The binder covers a surface of the ribonuclease P protein component from a Xanthomonadales bacterium where helices and strands form a hydrophobic patch, bordered by many arginines and lysines. The binder is a 94-residue minibinder, and each variant is made from the current lead and compared with it. Every structure and every effect on binding described here is computed, not measured.

Target sequence: MKFPRKVRLTRQTQFRDVFAKASVSRDRCFRVLGRSNQLDHSRLGLAVSKRNCRLASDRNRIKRVIRESFRHHQAVLSEKGGLDVVVLPAAASATMCNRELAASLAAHWENLSAKSRHQPEHKSRKDR

Starting design: QSQIIYLRGNRITLRLLPDALEITFNGGTPNEFTEAAATLSDRIDYVIVMYRAHRRDQRAAAGEPDDDEDADEDDDDALARSAKAALLKLAAAQ

Modelled complex:
């Protein structure tokens, strides 16, 4: 299955809004931010950079793992309304195998989904 | 077209210009400047992501492809140059 534009975060304002107010799930592989988006589907923003991961082959591998995990978990992520999600890899992610990366992401999707029931309404400067 | 992003309240102002990132520290004292620089260092991943998205917005406005992942990596290199230049200007002002 593909990663269609509908489920991507690409615009600067979309990233700004997530960074301003998000639930955070973190382990040694990833820091994952999630924020309710008022849609019937979730969207994914990728933050894999040369600063986090020096080898292009590792960056491409990590991007692929994140996209495939997100695609498989779209229903769980969106069960209580859509989430805008940003995935920030830690340096350690480059040394992890795909199975370990996928397990980490699956736990993060569940953590963010559970937290979305209690997120305040969307006003970035007010409900911190 | 430029946009302004604030980090750590109003201590750090990022101005996203069409071809550059301009960083301003709004601290007034040497200690406040040092804290602001440390904050920017801690938040650099968010800055990278926001800069790349800003560049995508500009490409879309110009009618160019706006979802090119290779262009994101070029934007990383441009950001590193701009951040280095901004830090050198700040050091010279002290």
């Amino acid at each position: 299955m593909k990663f269609p534009r509908k489920v991507r975060l690409t615009r600067q304002t979309q990233f700004r809004d997530v960074f301003a107010k998000a639930s955070v799930s973190r382990d040694r592989c990833f820091r994952v931010l999630g924020r309710s988006n008022q849609l019937d589907h979730s969207r994914l923003g990728l933050a894999v950079s040369k600063r986090n991961c020096r080898l292009a082959s590792d960056r491409n591998r990590i991007k692929r793992v994140i996209r495939e995990s997100f695609r498989h978990h779209q229903a769980v992520l969106s069960e209580k309304g859509g989430l805008d999600v940003v995935v920030l890899p830690a340096a350690a992610s480059a040394t992890m195998c795909n199975r370990e990366l996928a397990a980490s992401l699956a736990a993060h999707w569940e953590n963010l989904s559970a937290k979305s029931r209690h997120q305040p309404e969307h006003k970035s400067r007010k409900d911190r | 077209q430029s946009q302004i992003i604030y980090l750590r309240g109003n201590r750090i102002t990022l101005r996203l210009l069409p071809d550059a990132l301009e960083i301003t520290f709004n601290g007034g004292t040497p200690n406040e400047f040092t804290e602001a620089a440390a904050t920017l260092s801690d938040r650099i991943d968010y800055v990278i992501v926001m800069y790349r998205a800003h560049r995508r917005d500009q490409r879309a406005a110009a009618g160019e492809p706006d979802d090119d992942e290779d262009a994101d990596e070029d934007d990383d290199d441009a950001l590193a140059r701009s951040a280095k230049a901004a830090l050198l200007k700040l050091a010279a002002a002290q």

At the start, the binder's first helix lays Tyr46, Val49, Met50 and Ala53 over the patch around target Phe15 and Phe19. An acidic loop and the second helix face the basic border.

## Variant 1

Asp45Ala + Ala53Glu is predicted to impair binding, and the binder can no longer be placed reliably. Alanine cannot keep binder Asp45's salt bridges to target Arg31 and Arg51, while glutamate brings bulk and charge to where Ala53 fits against target Gln12 and Phe15. Either could be responsible.

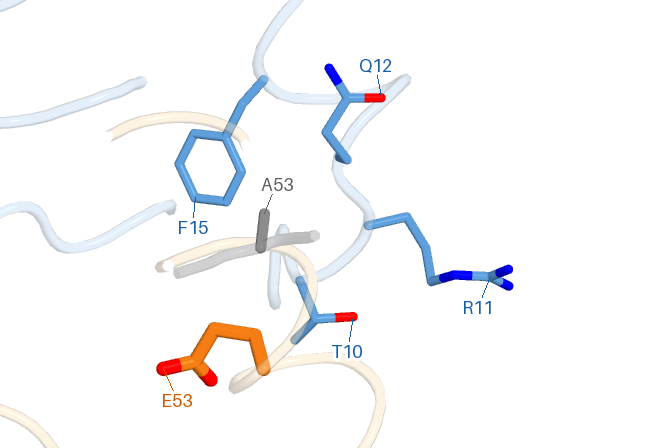
Ala53Glu is overlaid on the earlier pose near target Gln12 and Phe15, with the old side chain gray, the new one orange and target residues blue. The close-ups each come from a single predicted structure, whose polar contacts are dashed; the discussion ignores those that don't recur across predictions.

## Variant 2

With Leu16Phe + Glu73Lys, predicted binding is stronger, and this becomes the current lead. The larger binder Phe16 rests on target Gln12, which leucine only grazes, and binder Gln3 and Ile5 gain contacts nearby. Lys73 gives up glutamate's contacts with target Lys50 and Arg59, so better strand packing may be outweighing a lost charge pair.

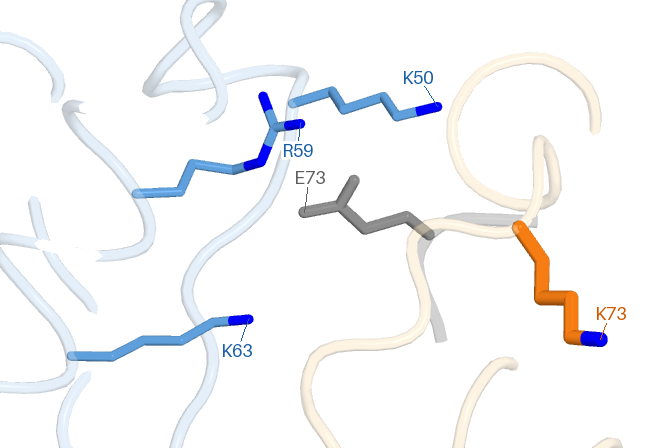
Glu73Lys is shown with target Lys50, Arg59 and Lys63.

## Variant 3

Thr13Ile + Ala60Glu + Asp68Glu is predicted to improve binding, and all three replacements carry forward. None of the old residues holds a steady target contact. Now Glu60 forms a salt bridge with target Arg11, and Glu68 with target Lys63, while Ile13 stays unengaged. Glutamate's reach toward the basic border is a plausible explanation.

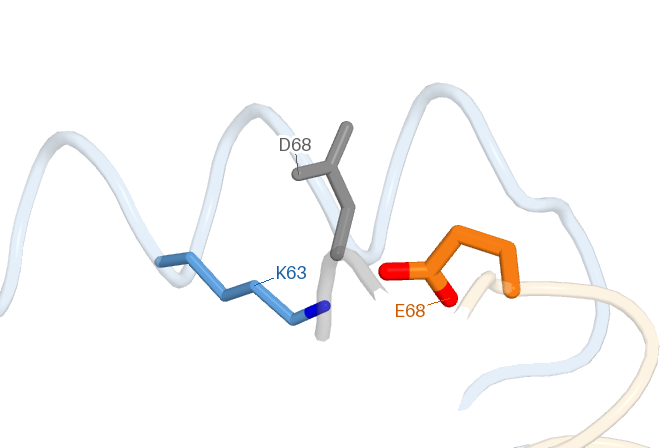
Asp68Glu appears beside target Lys63, with the old binder overlaid on the new pose.

## Variant 4

Met50Val + His54Tyr sends computed binding sharply down. The shorter Val50 loses methionine's packing against target Phe19 and its backbone hydrogen bond to target Gln12, and the binder shifts. Tyr54 touches target Gln12 just as histidine does. Poorer coverage of the hydrophobic patch may be the cost, though the tyrosine cannot be excluded.

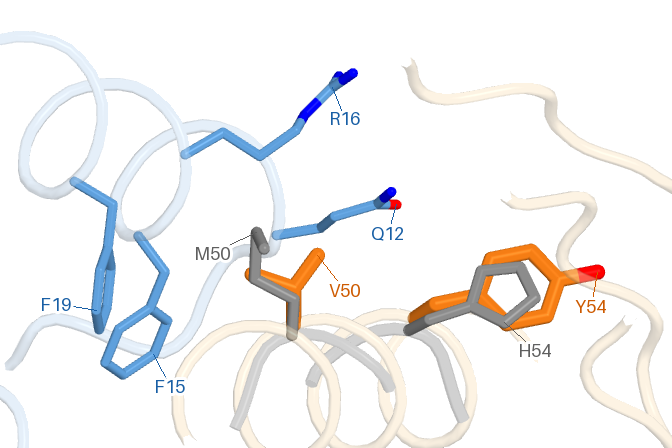
Met50Val + His54Tyr is shown with target Gln12, Phe15, Arg16 and Phe19.

## Variant 5

Gln3Gly + Arg8Leu underperforms in silico. Both old residues merely brush the target, and neither new one keeps a steady contact, which explains little. The pose moves, however, and binder Ile44 and Ile48 leave target Arg51, suggesting an indirect effect.

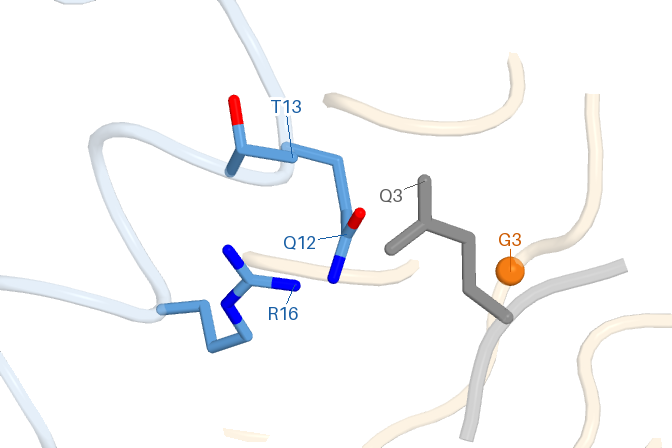
Gln3Gly is drawn near target Gln12, Thr13 and Arg16.

## Variant 6

Gln3Tyr + Asp72Glu is predicted to be harmful. Tyr3 packs against and hydrogen-bonds to target Gln12, but binder Ile5, Phe16 and Met50 lose contacts with that same residue. Glu72 pairs with target Lys63 in place of aspartate's partners, Lys50 and Arg59. The new contacts may be worth less than those lost.

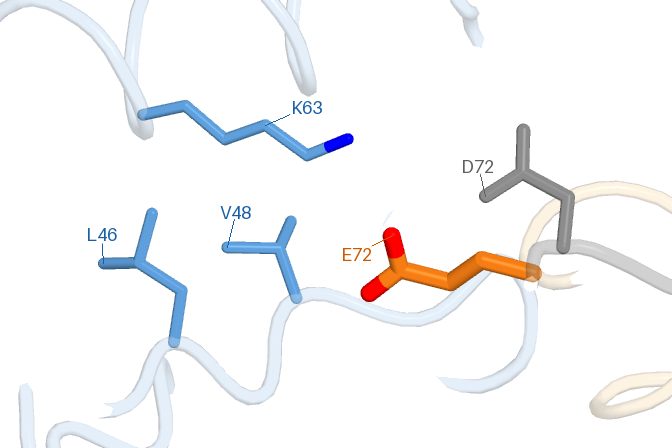
Asp72Glu appears with target Leu46, Val48 and Lys63, the old binder overlaid on the new pose.

## Variant 7

For Arg43Tyr + Ala53Glu, predicted binding is much weaker, with no dependable pose. Removing binder Arg43 should ease repulsion from target Arg31, but glutamate again replaces the small alanine facing target Gln12 and Phe15. Crowding there is a reasonable suspicion.

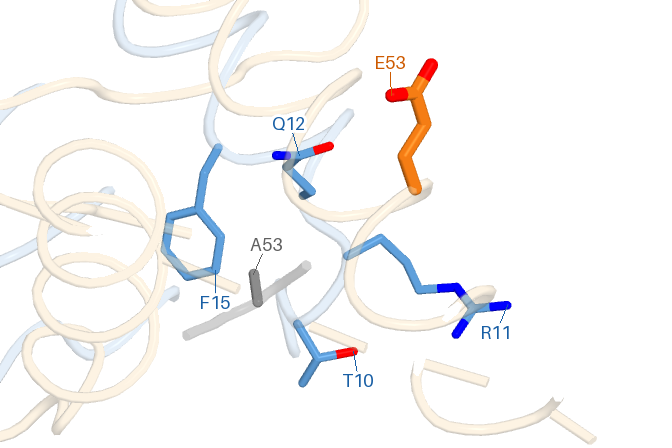
Ala53Glu is overlaid on the earlier pose near target Thr10, Arg11, Gln12 and Phe15.

## Variant 8

Phe16Ile + Asp45Gly is predicted to impair binding severely, leaving the binder's placement uncertain. It removes both the ring resting on target Gln12 and the carboxylate that engages target Arg51 and Asn52. Glycine also tends to destabilize helices, which could compound the loss.

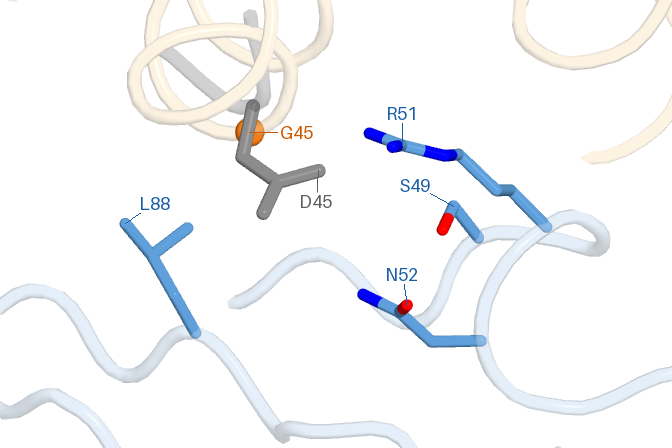
Asp45Gly is shown with target Ser49, Arg51, Asn52 and Leu88.

## Variant 9

With Arg56Lys + Asp57Leu + Glu68Thr, computed binding falls steeply, and no clear arrangement emerges. In the current lead, Arg56 lies against target Thr10, Asp57 engages target Arg11 and the backbone of Gln12, and Glu68 pairs with target Lys63. Removing acids opposite such a basic surface probably contributes.

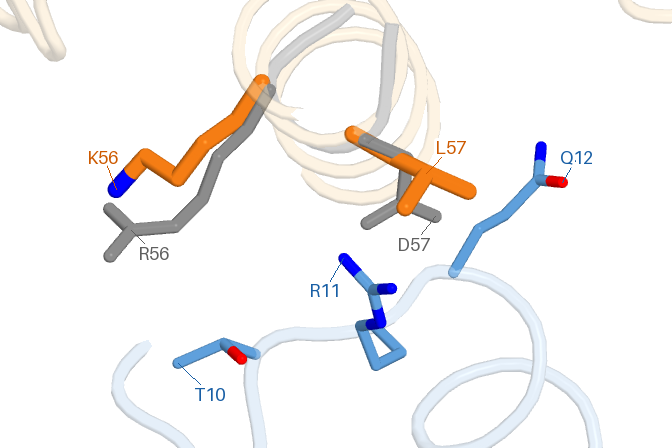
Arg56Lys + Asp57Leu is overlaid on the earlier pose near target Thr10, Arg11 and Gln12.

## Variant 10

Asp45Asn + Ala53Asn is predicted to be very harmful and yields no trustworthy pose. Asparagine keeps roughly the shape of binder Asp45 but lacks the charge for a salt bridge with target Arg51. At binder position 53, it may be too large or polar beside target Phe15.

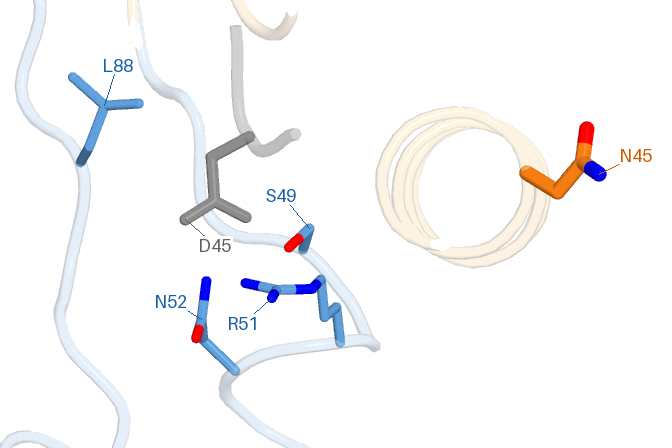
Asp45Asn is overlaid on the earlier pose near target Arg51 and Asn52.

## Variant 11

Asp45Ser + Asp72Gln greatly underperforms in silico, and its contacts cannot be assigned with confidence. The replacements neutralize the acids paired with target Arg51 and Arg59, respectively. Every variant lacking binder Asp45 has lost a reliable pose, suggesting an anchoring role, although each also carries another replacement.

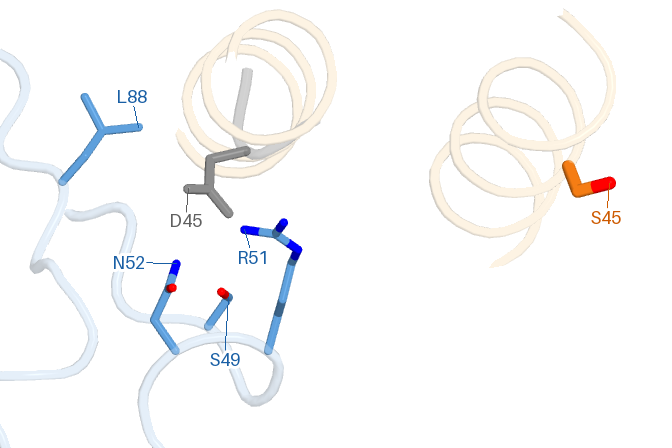
Asp45Ser is overlaid on the earlier pose beside target Ser49, Arg51 and Asn52.

## Variant 12

Tyr46Phe + Glu68Arg + Asp76Tyr makes predicted binding far weaker, with the pose unresolved. Phe46 lacks the hydroxyl that can hydrogen-bond to target Arg31, Arg68 reverses the charge facing target Lys63, and Tyr76 cannot keep the salt bridge to target Lys50. Any of these could matter.

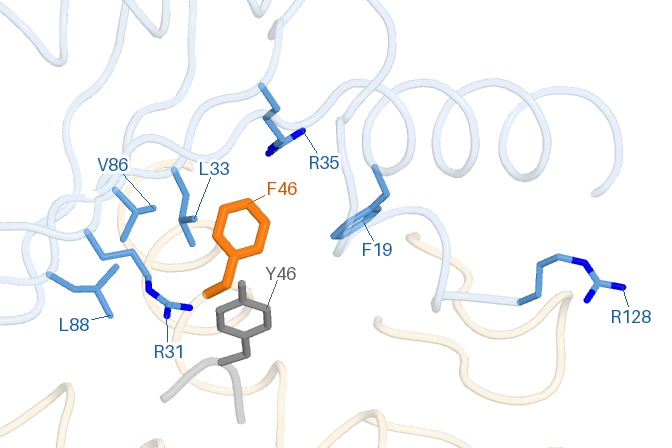
Tyr46Phe is shown with target Phe19, Arg31, Leu33 and Leu88.

## Variant 13

After Arg43Asp + Arg56Thr, computed binding goes down. Asp43 removes a like charge near target Arg31 but finds no steady partner, and the short Thr56 hardly reaches target Thr10, where arginine packs. The binder shifts, gaining polar contacts with target Arg26 and Arg51 that apparently do not offset lost packing by binder Ile5 and Phe16.

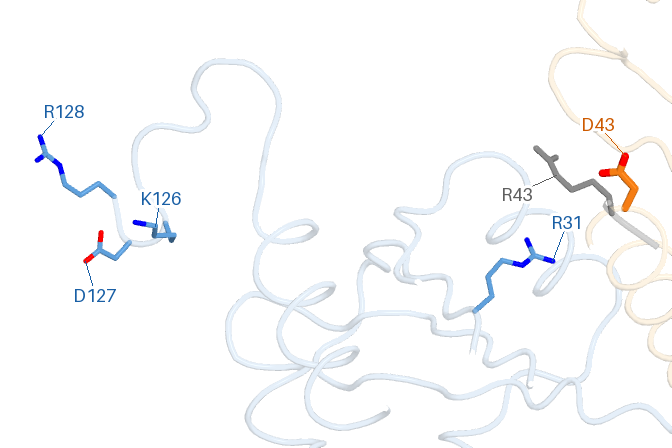
Arg43Asp is drawn with target Arg31, Lys126, Asp127 and Arg128.

## Variant 14

Tyr46Phe + Met50Ser is predicted to impair binding greatly, and no convincing complex results. The hydrogen bond from binder Tyr46 to target Arg31 is again at risk, and small, polar serine is a poor substitute for methionine against target Arg16 and Phe19. As with valine, binder position 50 may need more length.

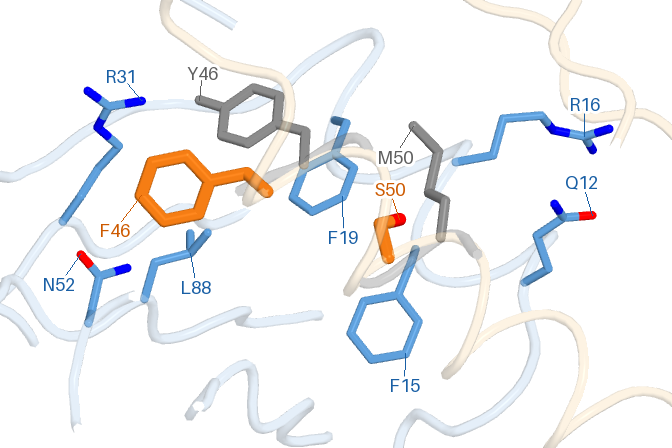
Tyr46Phe + Met50Ser is overlaid on the earlier pose near target Arg16, Phe19 and Arg31.

## Variant 15

Thr29Pro + Lys73Glu sends computed binding sharply up, giving a new current lead. Where lysine has no steady partner, the restored Glu73 lies against target Lys50 and pairs with target Arg59. Binder position 29 makes no lasting contact before or after, but proline may stiffen its loop.

The pose shifts: binder Phe25, Asn31 and Phe33 settle on target Gln12, Arg16 and Phe19, respectively, as binder Ile5 and Phe16 lose their packing. Neither replacement can take sole credit, but the result suggests that Lys73 was a passenger in variant 2.

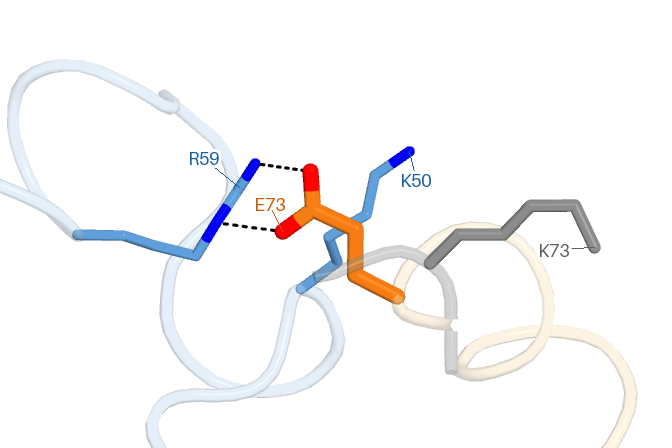
Lys73Glu appears with target Lys50 and Arg59, the old binder overlaid on the new pose.

## Variant 16

Asp57Gln + Ala80Ile is predicted to be harmful. Gln57 keeps the hydrogen bond to the backbone of target Gln12 but loses the salt bridge to target Arg11. Ile80 touches target Arg51, as alanine does, so the missing charge seems the likelier cause.

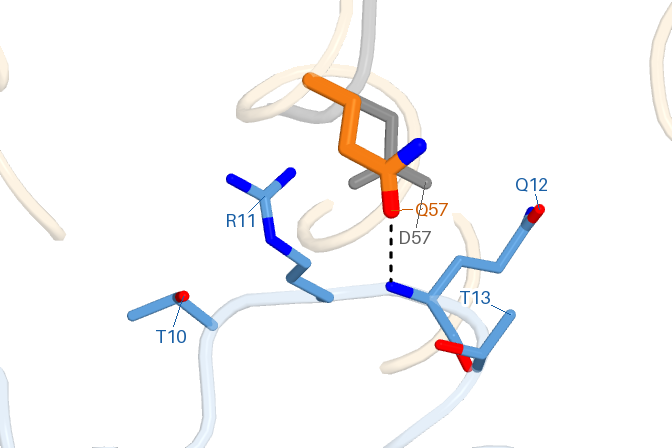
Asp57Gln is shown with target Thr10, Arg11, Gln12 and Thr13.

## Variant 17

Pro30Asn + Glu73Asp is predicted to be harmless but brings no clear gain, so it is not kept. Binder position 30 skims target Arg16 either way. Asp73 loses the packing against target Lys50 yet retains the salt bridge to target Arg59, suggesting that charge matters more than length here.

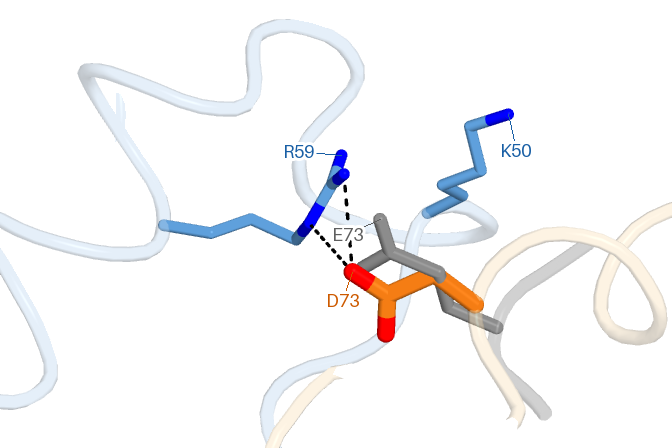
Glu73Asp is drawn beside target Lys50 and Arg59.

## Variant 18

With Thr34Ile + Asp57Tyr + Glu73His, predicted binding is weaker. Ile34 loses threonine's hydrogen bonds to the backbone of target Phe19 and Ala20, and Tyr57 lets go of target Arg11 and Gln12. His73 touches target Lys50 and Arg59 and hydrogen-bonds to target Lys63, but forms no salt bridge. These polar losses may add up.

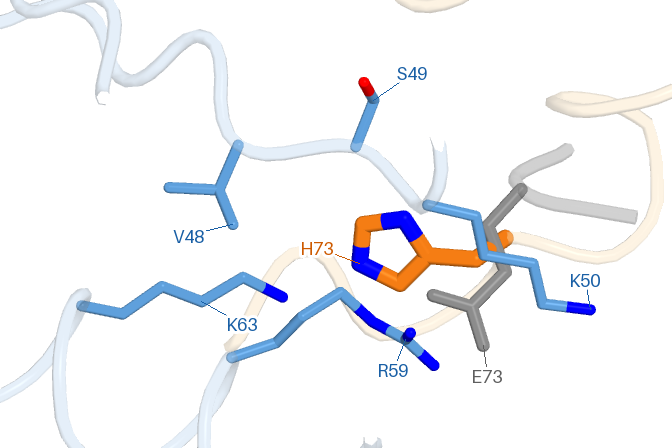
Glu73His is shown with target Lys50, Arg59 and Lys63.

## Variant 19

Glu32Gln + His54Arg + Glu69Asp leaves computed binding about level, and the current lead stays. Gln32 gains a backbone hydrogen bond with target Ala20, while Arg54 trades a hydrogen bond to target Gln12 for packing. Asp69 leaves target Leu46 but keeps the salt bridge to target Arg67 and takes over target Lys63 from binder Asp70. Gains and losses appear to cancel.

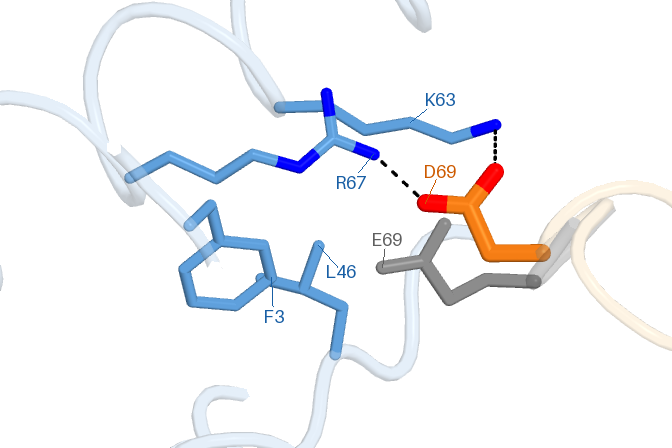
Glu69Asp is drawn with target Phe3, Leu46, Lys63 and Arg67.

## What this target wants

The best design is variant 15, with far stronger predicted binding than the start and a confidently modelled interface. It carries Thr13Ile + Leu16Phe + Thr29Pro + Ala60Glu + Asp68Glu, with binder position 73 back at its original glutamate.

Final design: QSQIIYLRGNRIILRFLPDALEITFNGGPPNEFTEAAATLSDRIDYVIVMYRAHRRDQREAAGEPDDEEDADEDDDDALARSAKAALLKLAAAQ

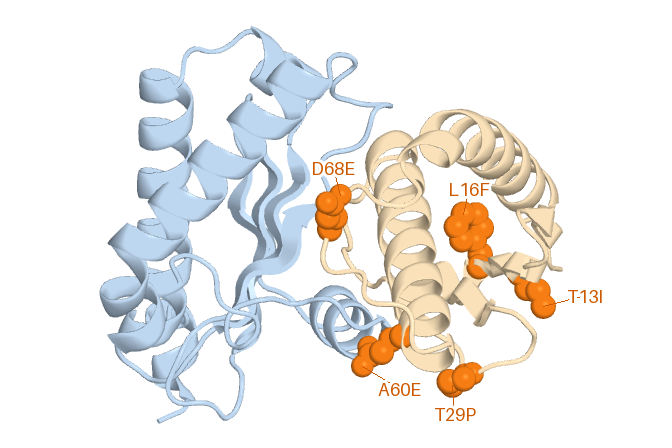
The final complex shows the target in pale blue and the binder in pale orange, with side chains that differ from the start as orange spheres.

The predictions favor a hydrophobic helix face over target Phe15 and Phe19, made of binder Tyr46, Val49, a long Met50 and a small Ala53. Beside it, binder Phe25 and Phe33 add aromatic packing, and Thr34 hydrogen-bonds to the target backbone.

Around that core, they favor acids matched to the basic border: binder Asp45 with target Arg51, Asp57 and Glu60 with target Arg11, Glu35 and Asp42 with target Arg26 and Arg31, and an acidic loop and second helix along target Lys50, Arg54, Arg59, Lys63 and Arg67. Either aspartate or glutamate appears acceptable at binder positions 69 and 73.

The predictions argue against neutralizing binder Asp45 or Asp57, enlarging Ala53, shortening Met50 or Arg56, removing the Tyr46 hydroxyl, or stripping acids from the loop. Because replacements always come in groups, each of these preferences is an inference.